Interviewer: A helical phenylalanine, surrounded by leucines and an isoleucine, marks this site on a spore coat protein from Desulfosporosinus. The binder is a nanobody, numbered sequentially rather than by an antibody scheme.

The target sequence, possibly a single domain: MAKQNELTTHEMLELHEILCNETLGIKKIESMISIVKDQELASYIKNNVTARREKLKGFQDLVFDKTLQ

The starting nanobody: QVQLVESGGGLVQAGGSLRLSCAASGISSKILSMAWYRQDPGKQRALVARINYRGIITYDDSVKGRFTISRDNAKNTVHLQMNSLKPEDTAVYYCNAVLSRRLSEYWGQGTQVTVSS

Predicted structure:
């Protein structure tokens, strides 16, 4: 039986897929920033990517349970 | 239909204490974490304290030793005991929950904490 303090295999696989998709989305947007000529748009995109990376790191830490570093 | 309801905010003098509570209802999957954030005018919400599904607790450095987060799993409720309050702790405090299904995130309406000198 699944314990409250553990993820089931199904939960882990679903969360892993979500995190991988976000990682790929961020990498795709980052690769496109260099061709954006509008400085305000480029800055908006860079700030958005920074915020998404911070949120992604938080979710990765949450899901993968880093107990001792 | 997930709802987070905060309570316990208010006005208190410096050096005083408040206990914030957040009750979650409509929960349909495992709660991966519950947390308290604060928001200052013109800024993004900043983490104050978090407790995850394994019981691991994270505090912002500015509140360590003064604030204590705890969770009552039987009631899907999280508490923030705020001791030795300072005027700089004045902010709107938000409850946050992350659920396993779709890695979904929910926020409460916020509760005002005001610390006077």
């Amino acid at each position: 039986m699944a314990k409250q303090n553990e993820l089931t295999t199904h939960e882990m696989l679903e969360l892993h897929e979500i995190l991988c998709n976000e990682t790929l989305g961020i990498k795709k947007i980052e690769s496109m920033i260099s061709i954006v000529k509008d400085q305000e748009l480029a800055s908006y995109i860079k700030n958005n990517v920074t915020a998404r990376r911070e949120k992604l790191k938080g979710f990765q830490d949450l899901v993968f349970d880093k107990t001792l570093q | 239909q997930v709802q987070l309801v905060e309570s316990g905010g208010g006005l208190v003098q410096a050096g005083g204490s408040l206990r914030l509570s957040c009750a979650a209802s409509g929960i349909s999957s495992k709660i991966l974490s519950m947390a308290w954030y604060r928001q200052d005018p013109g800024k993004q919400r900043a983490l104050v304290a978090r407790i995850n599904y394994r019981g691991i607790i994270t505090y912002d450095d500015s509140v360590k030793g003064r604030f204590t987060i705890s969770r009552d799993n039987a009631k899907n409720t999280v508490h923030l005991q705020m001791n030795s309050l300072k005027p700089e702790d004045t902010a709107v405090y938000y409850c946050n929950a992350v659920l396993s299904r779709r890695l979904s995130e929910y926020w409460g309406q916020g509760t005002q904490v005001t610390v006077s000198s």

What is the evidence?

Designer: Every complex is modelled, and every outcome is computed rather than measured.

Interviewer: The first trial is Y53->E. In CDR2, Y53 rests against the target's N5, E6 and L7 and hydrogen-bonds to the V63 backbone.

Designer: Predicted affinity decreases sharply, and no reliable pose emerges. Glutamate probably misses the ring's packing and brings negative charge near the target's E6.

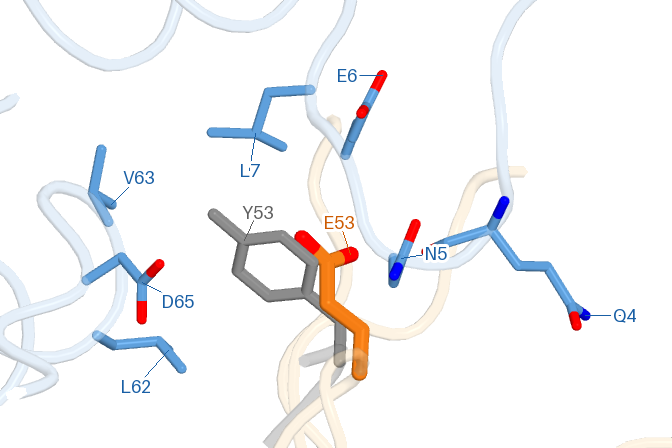
Y53->E on the earlier pose near target N5, E6 and L7, with the old side chain gray, the new orange and target residues blue. Only one of the repeated predictions is pictured each time, with dashes for its possible hydrogen bonds; the text follows the consensus of the predictions, so the two can differ.

Interviewer: What about S100->G + L103->Y + E105->D in CDR3? S100 grazes the target's E11 and L15, L103 contacts L15, I18, L19 and F59, and E105 forms a salt bridge with K55.

Designer: Binding is far less likely, by the model, and placement is uncertain. A hydroxyl among hydrophobic residues or a shortened acid could be responsible.

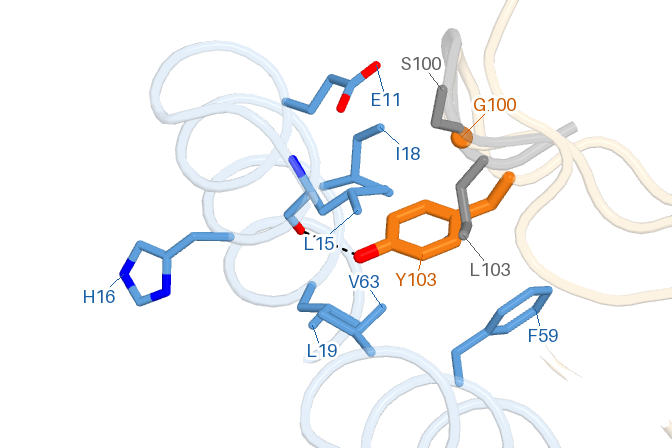
L103->Y and S100->G near target E11, L15, I18 and F59.

Interviewer: And N52->D + Y53->L + R54->W? Besides Y53's loop contacts, N52 brushes the target's L62 and R54 pairs with its D65.

Designer: This is predicted to weaken binding greatly, leaving no dependable pose. Losing the ring and the salt bridge may both matter.

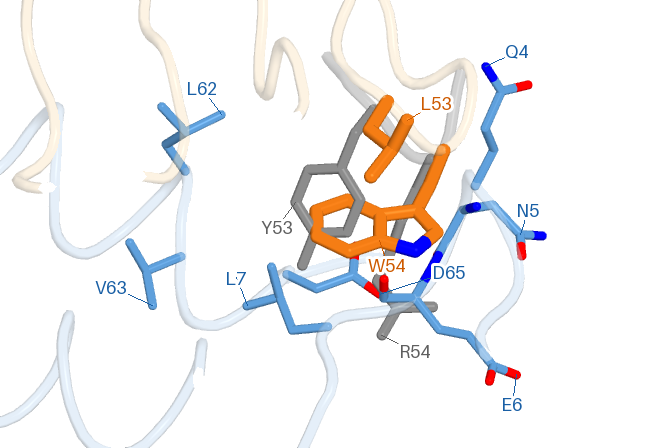
Y53->L and R54->W on the earlier pose near target L7 and D65.

Interviewer: Next is L32->F + S33->A + Y53->D. In CDR1, L32 touches the target's L15 and L62, and S33 touches L62; Y53 lies along N5 to L7.

Designer: It is far inferior by the score, with no trustworthy placement. Another acid at 53 could suffice to explain that, so the CDR1 substitutions remain unjudged.

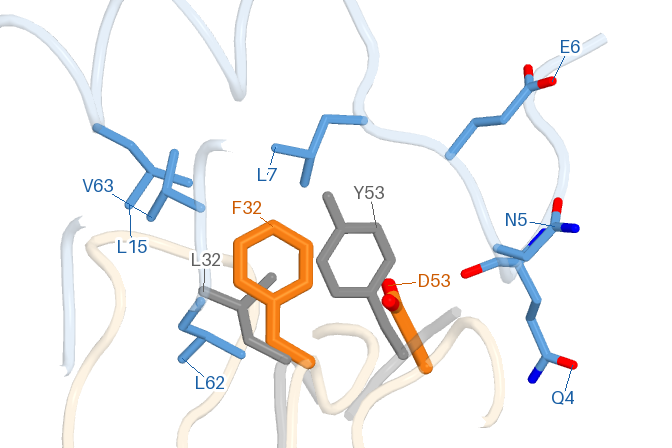
Y53->D and L32->F on the earlier pose near target L7, L15 and L62.

Interviewer: How does K30->R + I57->P + S100->L fare? K30 meets the target's Q4, hydrogen-bonds to the K3 and E6 backbones and pairs with E11. I57 has no lasting contact, and S100 skims E11 and L15.

Designer: Predicted affinity decreases. R30 keeps the E6 and E11 interactions, and L100 lies against the target's E11, E14 and L15. However, the binder's L32 loses L15 and L62, and L103 loses L15, suggesting that added bulk displaces useful packing.

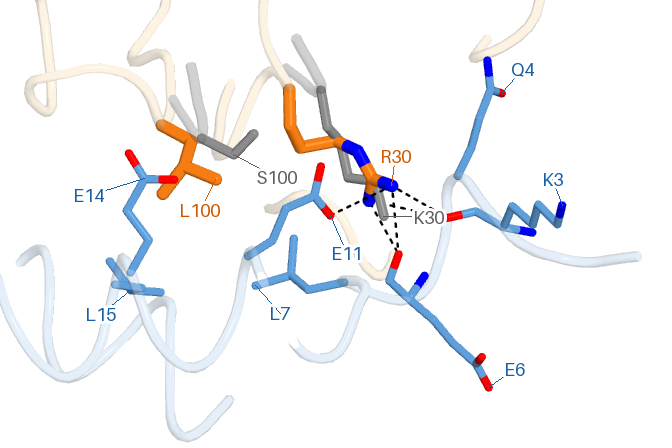
K30->R and S100->L near target E6, E11, E14 and L15.

Interviewer: Consider N52->F + Y53->R + S100->P, replacing Y53's loop contacts and light touches on the target's L62, E11 and L15.

Designer: The combination is predicted to diminish binding severely, and the pose is unresolved. The ring at 53 is gone again, though crowding or proline's rigidity may contribute.

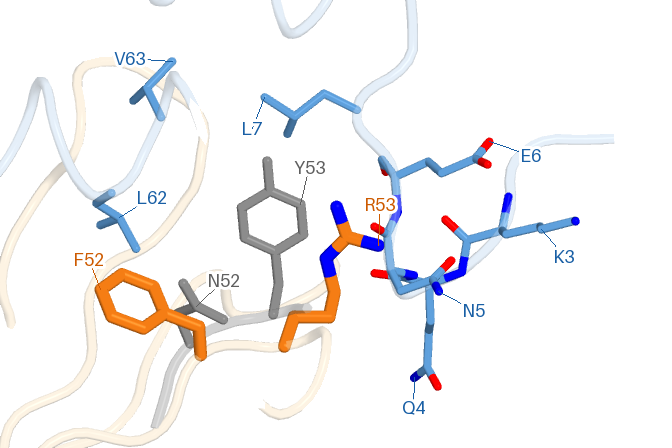
Y53->R and N52->F on the earlier pose near target E6, L7 and L62.

Interviewer: What of Y53->S, putting a small alcohol against the target's N5, E6 and L7?

Designer: The model finds binding much less likely and cannot settle the complex. A hydroxyl alone apparently cannot replace the ring.

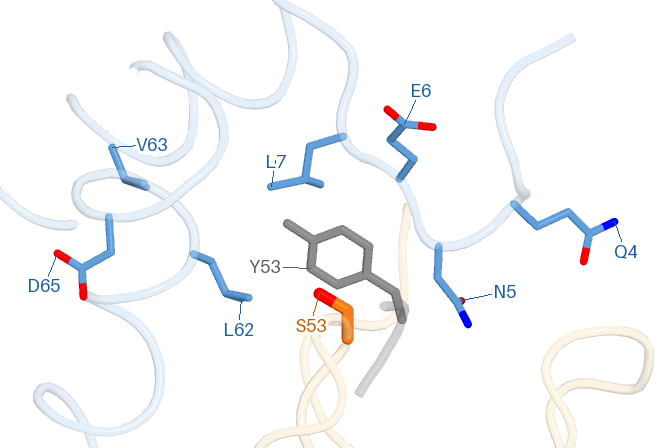
Y53->S near target N5, E6, L7 and V63.

Interviewer: And Y53->F, removing the hydroxyl from the residue that hydrogen-bonds to the target's V63?

Designer: Predicted affinity is essentially unchanged, so the start remains the running best. F53 keeps the target's N5, E6 and L7 and adds L62, while the binder's R54 hydrogen-bonds to the L62 and V63 backbones. A few CDR1 contacts lapse. The ring seems to be what counts.

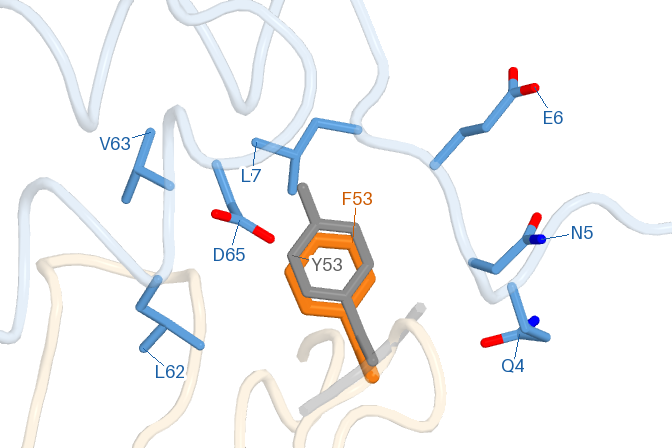
Y53->F near target N5, E6, L7 and L62.

Interviewer: Then comes I57->T + T58->E + R101->K, where none of the original residues holds a steady contact.

Designer: It is inferior by the score. E58 only grazes the target's K66, and K101 its E14. The contacts don't explain the decline.

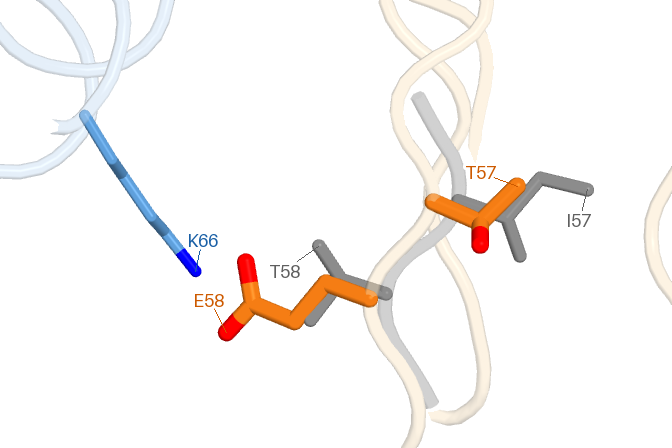
T58->E and I57->T with target K66.

Interviewer: What about S33->M + Y53->F + L103->F? S33 touches the target's L62, Y53 its N5 to L7 and V63, and L103 its L15, I18, L19 and F59.

Designer: This is predicted to strengthen binding and becomes the running best. The pose shifts: M33 reaches the target's G58 and F59, F53 adds L62, and F103 covers E11, E14, L15, I18 and F59. The binder's L47 and R50 gain contacts with E54, while K30 loses its salt bridge. Larger hydrophobic side chains plausibly cover the helices better, but neither M33 nor F103 earns separate credit here.

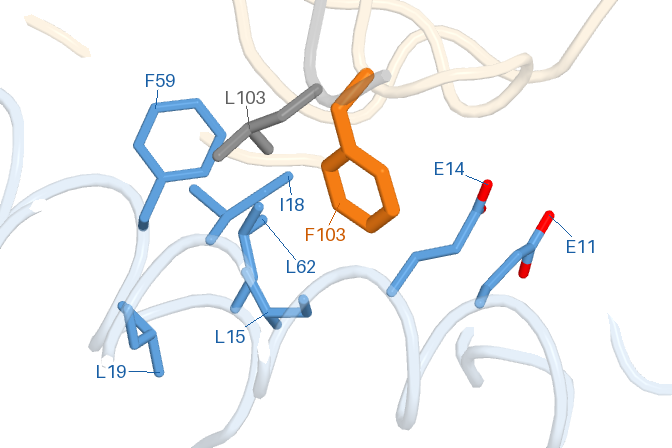
L103->F near target E11, E14, L15, I18 and F59.

Interviewer: In that design, S100 hydrogen-bonds to the target's E11. What does S100->A do?

Designer: The score rates them about equal, and serine stays. Alanine only brushes E11, so that hydrogen bond looks dispensable.

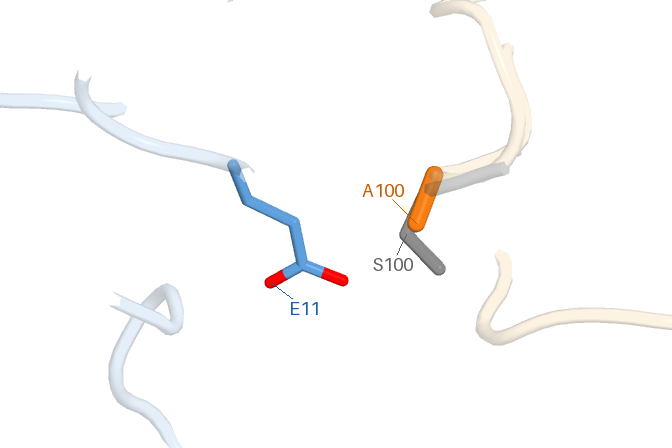
S100->A beside target E11.

Interviewer: And L32->V, shortening a residue that touches the target's L7 and L62?

Designer: Predicted affinity holds level, and leucine stays. Valine keeps L62 while the binder's F103 picks up L7, perhaps compensating.

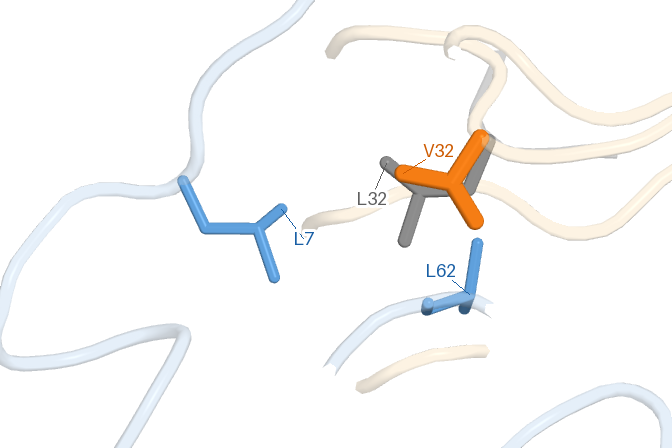
L32->V near target L7 and L62.

Interviewer: Now R50->K + R102->N + F103->Y. R50 meets the target's G58 and holds E54 by a salt bridge and a backbone hydrogen bond. R102 skims E14, and F103 covers the patch around L15 and F59.

Designer: Predicted affinity drops steeply, with no convincing pose. Tyrosine at 103 again accompanies a large loss, hinting that its hydroxyl is unwelcome, but lysine may also fail to reproduce arginine's bonding.

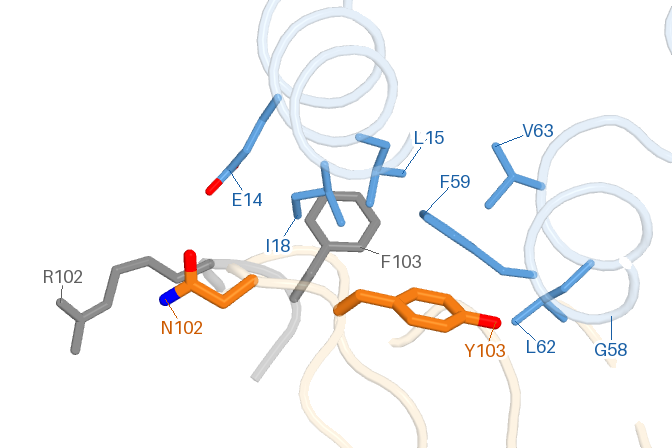
F103->Y and R102->N near target E14, L15, I18 and F59.

Interviewer: How about R50->S + F53->S + F103->L, at the residues facing the target's E54, N5 to L7, and F59 respectively?

Designer: It is predicted to weaken binding drastically, and the nanobody has no clear position. Serine at 53 has that effect alone in the starting design, so the other substitutions need not be responsible.

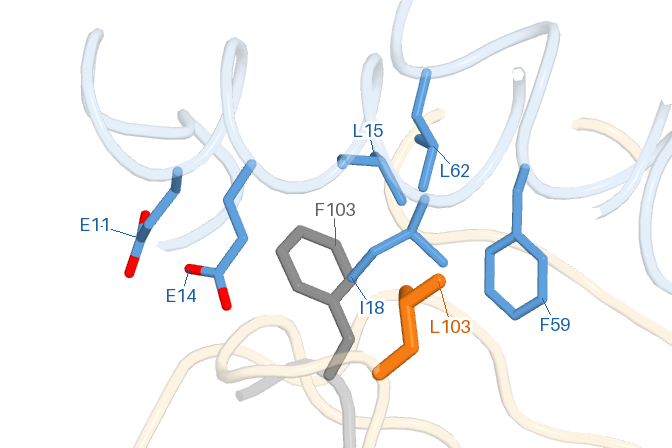
F103->L near target L15, I18 and F59.

Interviewer: What does M33->A do, trimming the side chain on the target's G58 and F59?

Designer: Binding becomes far less likely, by the model, with no credible pose. Glycine leaves room on a helix that methionine can fill and alanine probably cannot. The starting design manages with serine, so this dependence may belong to the shifted pose.

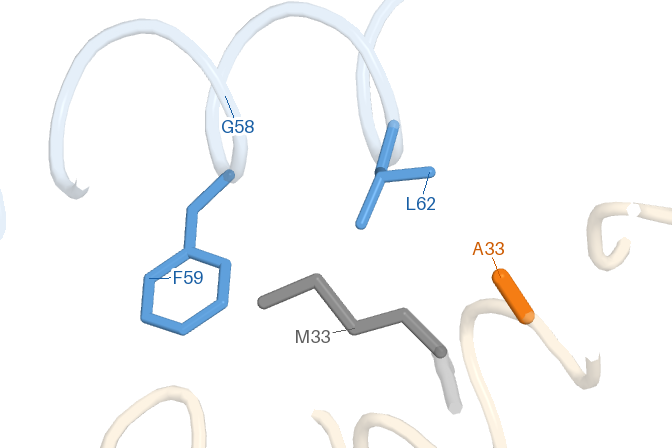
M33->A near target G58, F59 and L62.

Interviewer: And I56->L, where the CDR2 isoleucine touches the target's D61 and F64?

Designer: That is predicted to boost binding, and it is carried forward. Leucine keeps D61 and trades F64 for K66 and T67. The binder's R54 gains packing against D65, and K30 a hydrogen bond to the Q4 backbone, though L32 loses L7. Branching farther from the backbone may suit this target loop better.

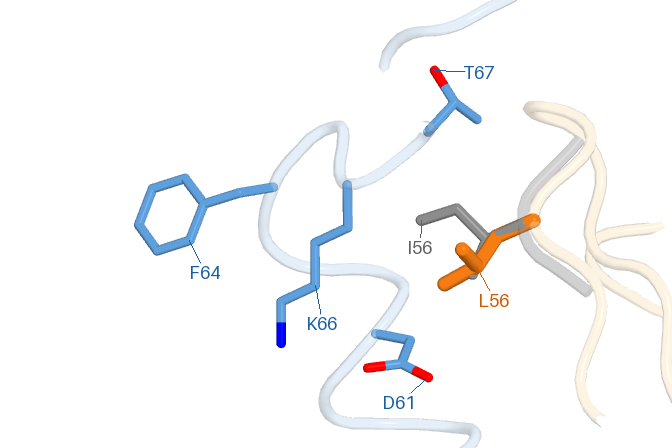
I56->L near target D61, F64, K66 and T67.

Interviewer: Which design is best overall?

Designer: The one carrying S33->M + Y53->F + I56->L + L103->F. It is far superior to the start by the score, although its modelled interface is only moderately certain.

Its sequence: QVQLVESGGGLVQAGGSLRLSCAASGISSKILMMAWYRQDPGKQRALVARINFRGLITYDDSVKGRFTISRDNAKNTVHLQMNSLKPEDTAVYYCNAVLSRRFSEYWGQGTQVTVSS

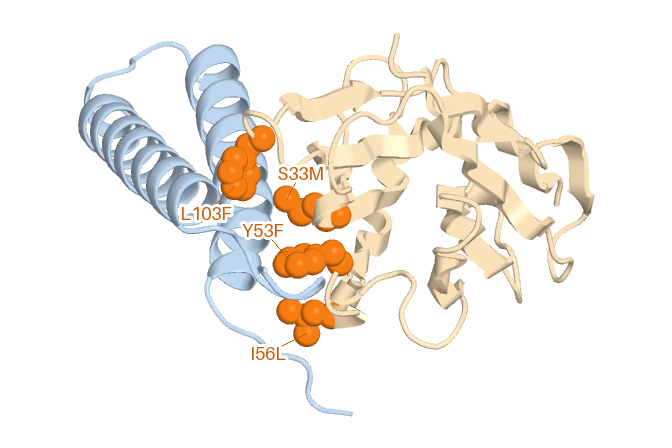
The final complex, with the target pale blue, the binder pale orange and side chains differing from the start as orange spheres.

Interviewer: What does this target want from a binder?

Designer: The predictions favor an aromatic ring at binder position 53, against the target's N5 to L7, and methionine at 33, over G58 and F59. They favor leucine at 56, beside D61, K66 and T67. Phenylalanine at 103 suits the L15, I18 and F59 patch, though it is never tested alone.

Around that core, the binder's R50 and E105 pair with the target's E54 and K55, while K30 and R54 hydrogen-bond to loop backbones; their individual worth is untested. Position 32 tolerates valine, and 100 tolerates alanine.

The predictions argue against small or acidic residues at 53 and against trimming M33. More tentatively, since these come only in combinations, they discourage tyrosine at 103 and bulk at 100.